Designing a minibinder for a Nostocales response regulator receiver protein

The target is a response regulator receiver protein from Nostocales, possibly a single domain of it: MDRIIKRILICDDNADNSFLLQAILEAEEREIEIADSGAAVLTKIETDSDSTDLLILDVMMPEMDGYEIAQRIRQSDKFQSLPILLVTGISEDYSQNYRDVKVDGLIRKPIDIDLVIAQVEAILHPSL

The starting binder is a helical protein of 76 residues: MSAAERLRRALRAIQEFLERREERRRRAGRKGGLSPRARAELLAMLESLSRREDVNSDEEIRAMVRSLLEKYAREP

This is the structural model for those sequences.
């Protein structure tokens, strides 16, 4: 199913961070939705399973970190192909968790603006 | 779209977001800029950009990066 407008769900518990990343990624061909918790992400994808083309998860969140969210999503066969990008700080812990959970890539902080846009475009439009 | 065009679009969008956020807070009688965490992340992104040769060779991008750095490096 190829929608003309792609939908990205960003999960970060900090609203200013969410809006900064939204400002970077927003375009005519993309729509951004923001969730402020892992529970909100899980509820959204389960109720509107066809509404999200890419999930971007901040790793460092207080209740449920981004790796845990990704792991729960991958427990369902329905979401094995949902693209997931993790946003990570400079921490060695992410590399061990990354190998244990299938994700489509990492965005390392500090965010490289044009690189993150290119990563997102490659995922949403892989048949260039 | 070229890397330079992606950067210009993103930087303009960031500026517009920040201006709208400041206006909304001013109308509500609120003080303060970005949260400390978001400010630190914005500054780190901009400082990383400011060190790139391709950024420094583009007058418009360089000016945008410098303007944002100057504004947000001073705010608590």
């Amino acid at each position: 199913m190829d929608r003309i407008i792609k939908r990205i769900l960003i999960c970060d518990d900090n609203a200013d961070n969410s809006f900064l990343l939204q400002a970077i990624l927003e375009a005519e061909e993309r729509e951004i939705e923001i969730a402020d918790s892992g529970a909100a992400v899980l509820t959204k994808i389960e109720t509107d399973s066809d509404s999200t083309d890419l999930l971007i998860l901040d790793v460092m969140m207080p209740e449920m970190d981004g790796y845990e969210i990704a792991q729960r999503i991958r427990q369902s066969d329905k979401f094995q192909s949902l693209p997931i990008l993790l946003v990570t700080g400079i921490s060695e812990d992410y590399s061990q968790n990354y190998r244990d959970v299938k994700v489509d890539g990492l965005i390392r902080k500090p965010i490289d603006i044009d690189l993150v846009i290119a990563q997102v475009e490659a995922i949403l439009h892989p048949s260039l | 779209m070229s890397a330079a065009e992606r950067l210009r679009r993103a930087l303009r969008a960031i500026q517009e977001f920040l201006e709208r956020r400041e206006e909304r807070r001013r109308r509500a009688g609120r003080k303060g800029g970005l949260s400390p965490r978001a400010r630190a992340e914005l500054l780190a992104m901009l400082e990383s950009l400011s060190r790139r040769e391709d950024v420094n060779s583009d007058e418009e991008i360089r000016a945008m990066v410098r303007s944002l750095l100057e504004k947000y490096a001073r705010e608590p």

The target's site combines a polar patch around Asp16 and Lys109, a hydrophobic stretch including Leu20, Ile24 and Ile113, and the acidic Asp112, Asp114 and Glu121. Every structure and binding outcome here comes from computation rather than experiment. Each round makes its replacements in the best design so far.

1. Do L34N and M45W impair binding to the target? Result: Yes, predicted binding is severely impaired. Beforehand, binder Leu34 rests on target Asp16, and binder Met45 on target Ile24 and Ile111. The variant cannot be placed reliably; tryptophan may be too bulky, but either replacement could be responsible.

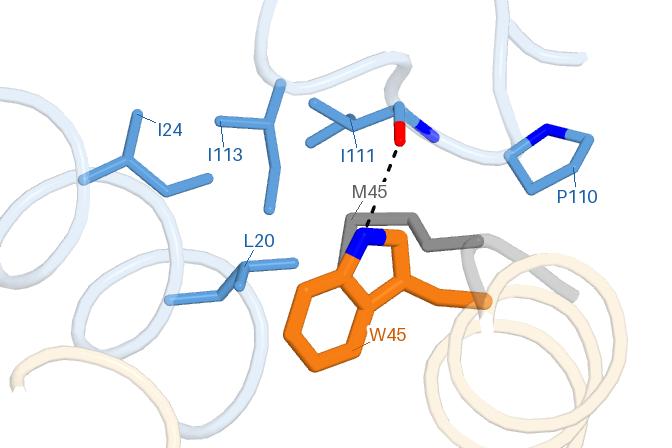
M45W beside target Ile24 and Ile111, with the old side chain gray, the new one orange and target residues blue. Throughout, dashed lines are the polar contacts of just the one model drawn; the text counts only contacts that most of the models share.

2. What is the expected affinity change with A10Y, F17Y and L34K? Result: A decrease. Binder Tyr10 gains packing against target Ala23, Ile24 and Ile113, while binder Tyr17 leaves target Leu20 and hydrogen-bonds to Asp16. Binder Lys34 loses leucine's contact with that aspartate, and binder Arg6 its salt bridge to target Glu121. These losses may outweigh the gains.

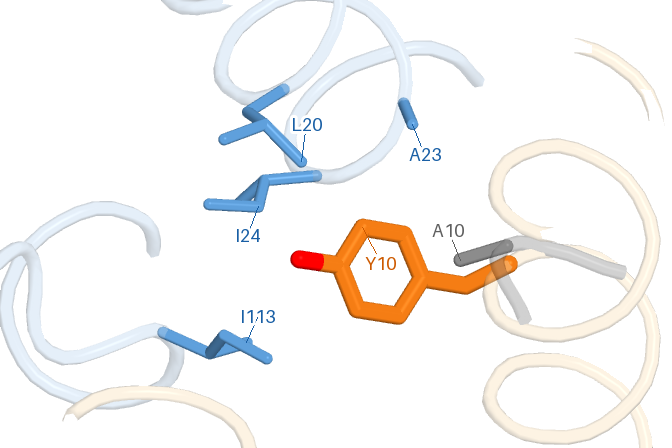
A10Y near target Ala23, Ile24 and Ile113, with the old binder laid onto the new pose.

3. Is binding lost with F17A and R52K? Result: No, it is predicted to be roughly preserved, though neither replacement is kept. Binder Ala17 still meets target Phe19 but no longer Leu20. Binder Lys52 retains the salt bridges to target Asp112 and Asp114, suggesting that either positive side chain serves.

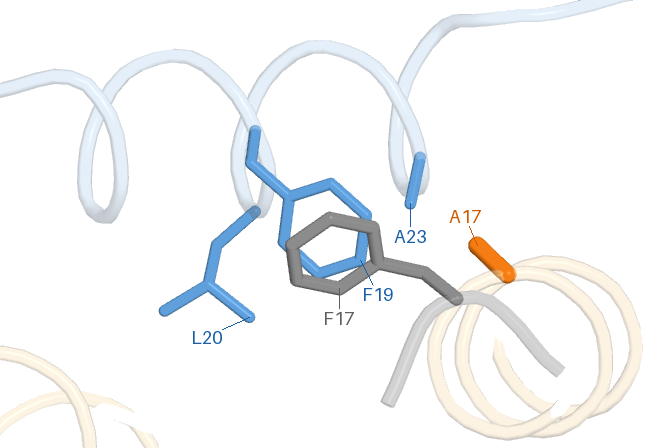
F17A beside target Phe19, Leu20 and Ala23.

4. Do L11G, R21I and L34S impair binding? Result: Yes, modelled binding suffers greatly. No dependable pose emerges. Isoleucine cannot reproduce binder Arg21's salt bridge to target Asp16, serine offers that aspartate less packing surface than binder Leu34, and glycine may loosen the binder's first helix.

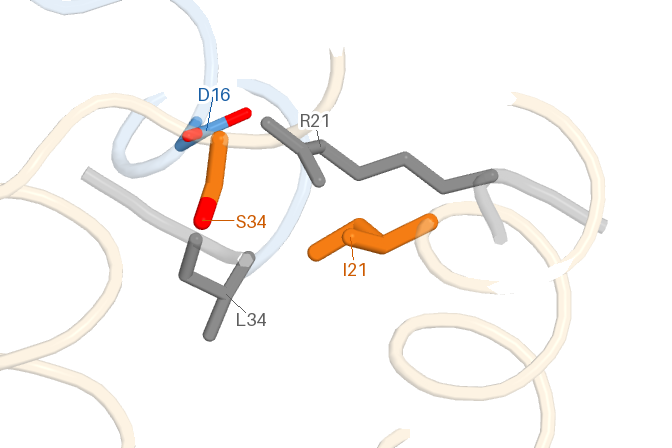
R21I and L34S around target Asp16, with the variant laid onto the earlier pose.

5. How is affinity expected to change with L34N, A38S and A44S? Result: It decreases. Binder Ser38 adds hydrogen bonds to target Asn14 and Asp16, and binder Ser44 stays against target Pro110. However, the binder's loop loses both residue 34's packing and Ser35's backbone hydrogen bond with target Asp16, which may cost more than the new bonds repay.

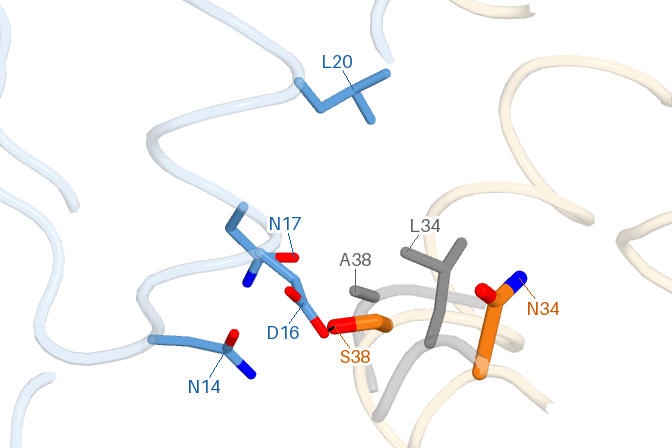
A38S and L34N near target Asn14, Asp16 and Asn17.

6. Is binding lost with R6Q, L42F and S48F? Result: No, computed binding stays about level, and the starting design remains the best so far. Binder Gln6 holds target Glu121 by a hydrogen bond instead of a salt bridge. Binder Phe42 keeps contact with target Leu20, and binder Phe48 settles against target Pro110 and Asp112. Gains and losses may cancel.

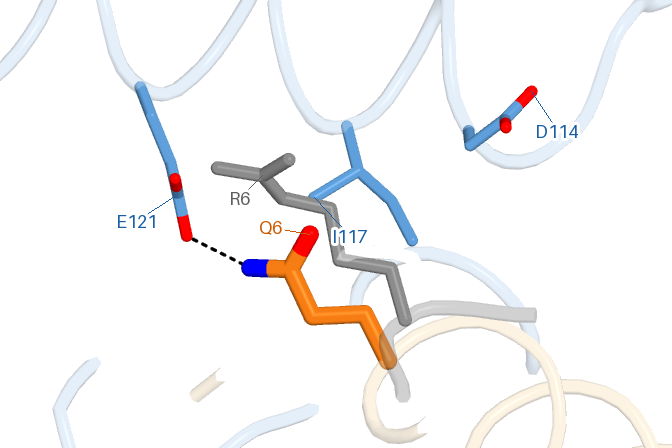
R6Q beside target Asp114, Ile117 and Glu121.

7. Do A10N, A13K and F17H impair binding? Result: Yes, a large loss is predicted. The original binder residues face a nonpolar target surface that includes Phe19, Leu20, Ala23 and Ile24. Three more polar side chains probably suit it poorly, although the variant yields no trustworthy pose to check.

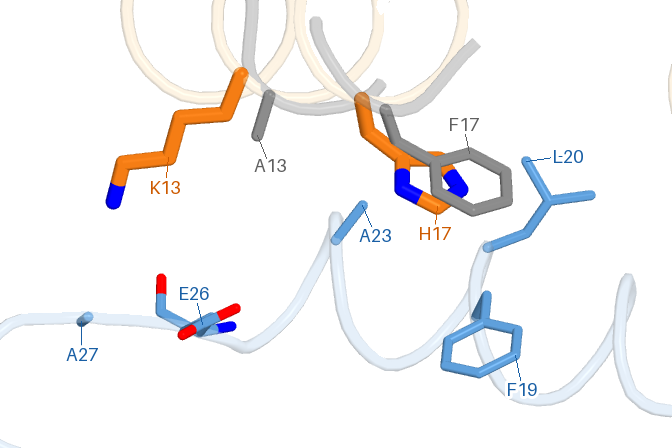
F17H and A13K near target Phe19, Leu20 and Ala23, overlaid on the earlier pose.

8. What affinity change is expected from A10L, E41Q and R52N? Result: A large decrease. The replacements remove the charges that pair binder Glu41 with target Lys109 and binder Arg52 with target Asp112 and Asp114. With the variant's placement uncertain, crowding by binder Leu10 is also possible.

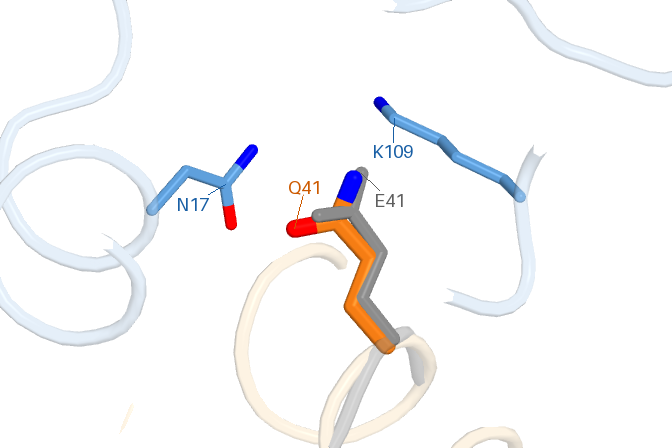
E41Q beside target Asn17 and Lys109, overlaid on the earlier pose.

9. Is binding lost with A3P, E41N and S48N? Result: No, predicted binding improves, and all three are carried forward. Binder Asn41 keeps the hydrogen bond to target Asn17 and the packing against Lys109, but gives up the salt bridge. Binder residues 3 and 48 still only graze the target. These contacts do not explain the gain.

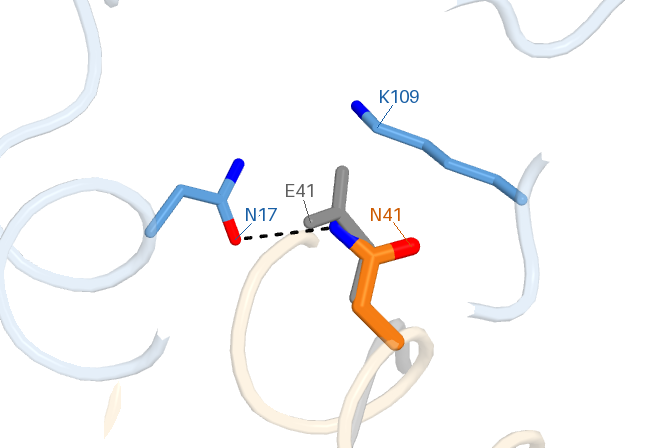
E41N beside target Asn17 and Lys109.

10. Do L18M, S35K and N48L impair binding? Result: Yes, modelled binding weakens. Binder Lys35 keeps the backbone hydrogen bond to target Asp16 but loses serine's bond to target Asn14, a plausible cause. Binder Met18 merely brushes target Leu20, and binder Leu48 gains contact with target Asp112.

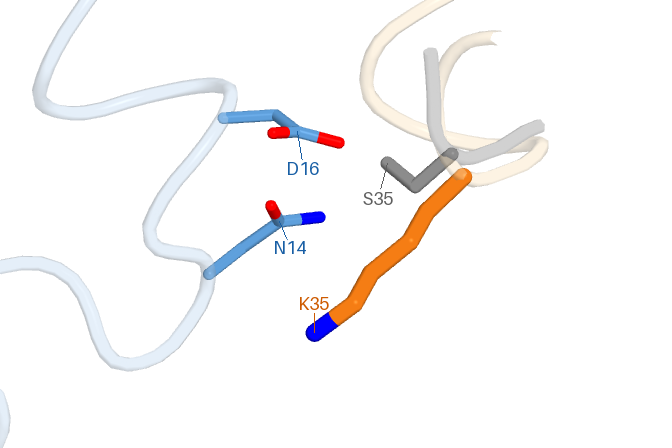
S35K beside target Asn14 and Asp16.

11. What is the expected affinity change with A38G and R52M? Result: A steep decrease. Binder Gly38 lacks the methyl group that rested on target Asp16 and may destabilize the second helix. Uncharged binder Met52 loses both salt bridges to target Asp112 and Asp114. Alongside rounds 3 and 8, this suggests that the positive charge matters.

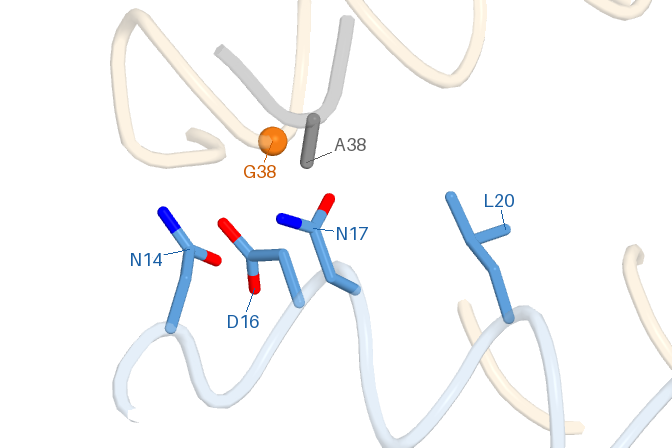
A38G among target Asn14, Asp16, Asn17 and Leu20.

12. Is binding lost with R9F, L42Y and A44V? Result: Yes, computed binding declines sharply. Binder Phe9 reaches target Glu26, binder Val44 stays on target Pro110, and binder Tyr42 keeps target Leu20 while hydrogen-bonding to Asp16's backbone. The contacts offer no clear cause. Since phenylalanine is tolerated at binder position 42 in round 6, accommodating the extra hydroxyl may be costly.

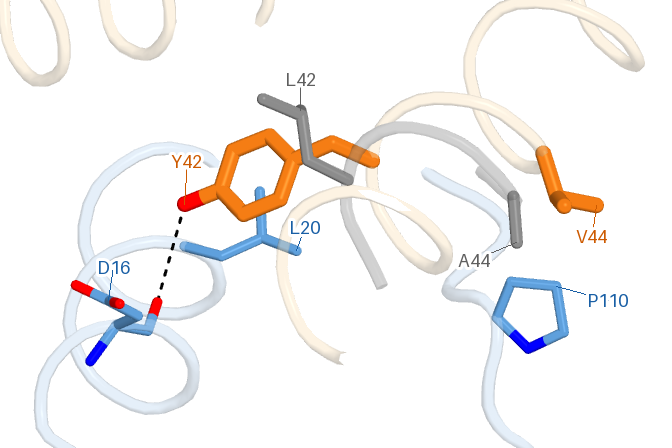
L42Y and A44V near target Asp16, Leu20 and Pro110.

13. Do L7I and G33D impair binding? Result: No, they improve predicted binding, and both are kept. Binder Ile7 contacts target Asp114 as well as Ile113, while binder Asp33, like the glycine, makes no lasting contact. Binder Pro3 and Leu11 gain packing, and binder Asp54 no longer sits close to target Asp114. A closer fit with less repulsion may explain the improvement.

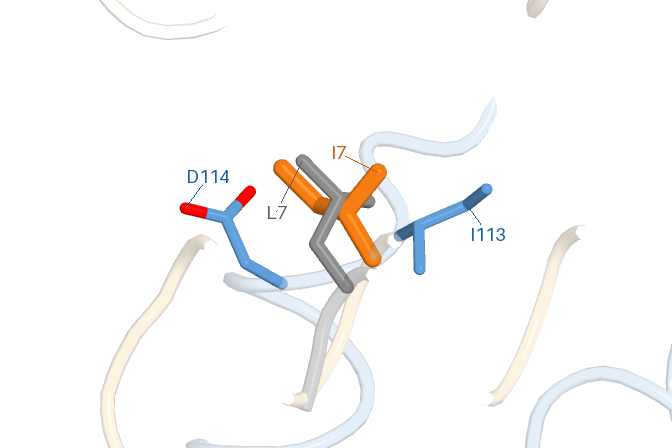
L7I beside target Ile113 and Asp114.

14. How is affinity expected to change with A13R, F17L and L34Y? Result: It decreases. Binder Arg13 adds a salt bridge to target Glu26, binder Leu17 trades target Leu20 for Ala23, and binder Tyr34 stays on target Asp16. Binder Ile7 loses target Ile113, hinting that the first helix sits less well.

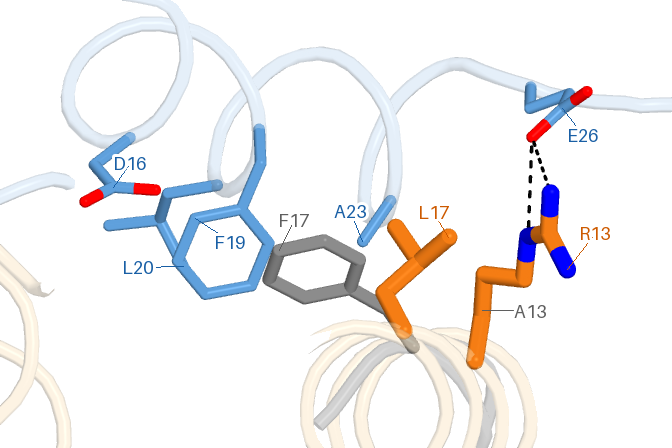
F17L and A13R near target Phe19, Leu20, Ala23 and Glu26.

15. Is binding lost with L11A, N41R and L49N? Result: Yes, predicted binding falls steeply. No reliable pose is found. Arginine in place of binder Asn41 would put a positive charge beside target Lys109, and removing two binder leucines near target Ile113 may weaken hydrophobic packing.

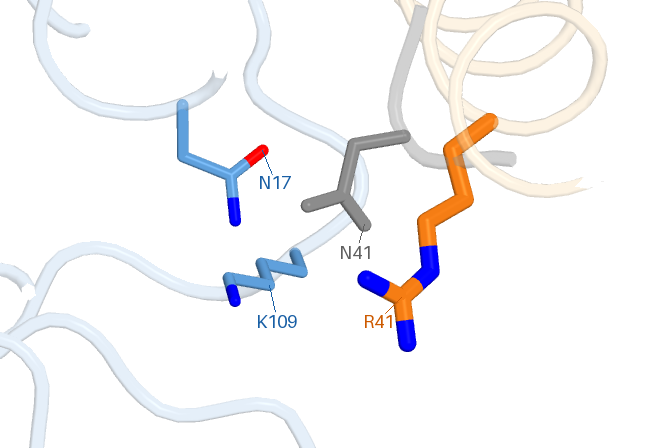
N41R beside target Asn17 and Lys109, overlaid on the earlier pose.

16. What affinity change is expected from A4L, K31S and S67A? Result: An increase, and all three are kept. None of these binder positions steadily touches the target before or after. Binder Arg37 gains a salt bridge to target Asp12, while binder Leu11 loses target Ile113, so the benefit is presumably indirect.

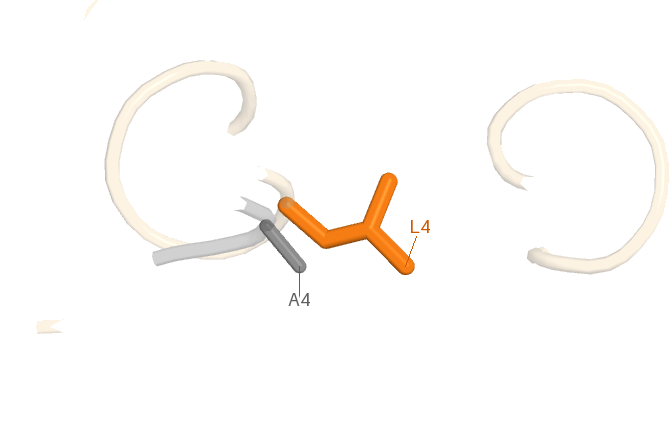
A4L, with no target residue close enough to be drawn.

The best design overall carries A3P, A4L, L7I, K31S, G33D, E41N, S48N and S67A. It has a confidently modelled interface and is predicted to bind far better than the start: MSPLERIRRALRAIQEFLERREERRRRAGRSGDLSPRARANLLAMLENLSRREDVNSDEEIRAMVRALLEKYAREP

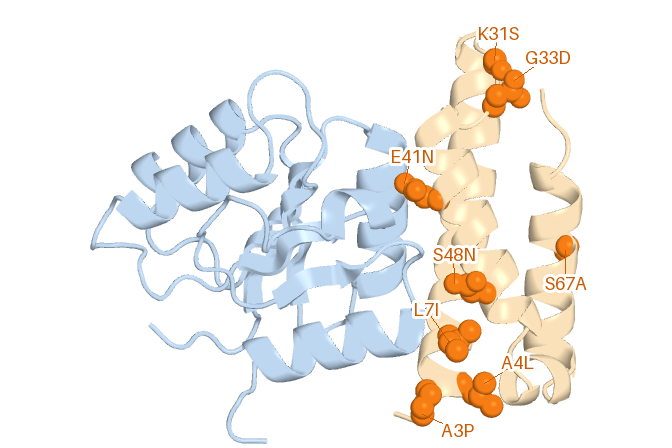
The final complex, with the target pale blue, the binder pale orange and side chains that differ from the start as orange spheres.

The predictions favor a nonpolar face on the binder's first helix, where Ile7, Ala10, Ala13, Ile14 and Phe17 cover target Phe19, Leu20, Ala23, Ile24 and Ile113. On the binder's second helix, Ala44 and Met45 cover target Pro110, Ile111 and Ile113. Positive binder side chains meet the target's acids: Arg6 pairs with target Glu121, Arg21 with target Asp16, Arg37 with target Asp12 and Asp13, and Arg52 with target Asp112 and Asp114. At the polar patch, the favored binder residues are Leu34, a hydrogen-bonding Ser35, a small Ala38 and a neutral, polar Asn41.

The predictions argue against making the binder's nonpolar face polar, putting glycine in its helices, replacing Leu34 or Ser35, placing arginine at 41 or tyrosine at 42, and removing the positive charge at 52. Because every round combines replacements, each of these preferences remains an inference.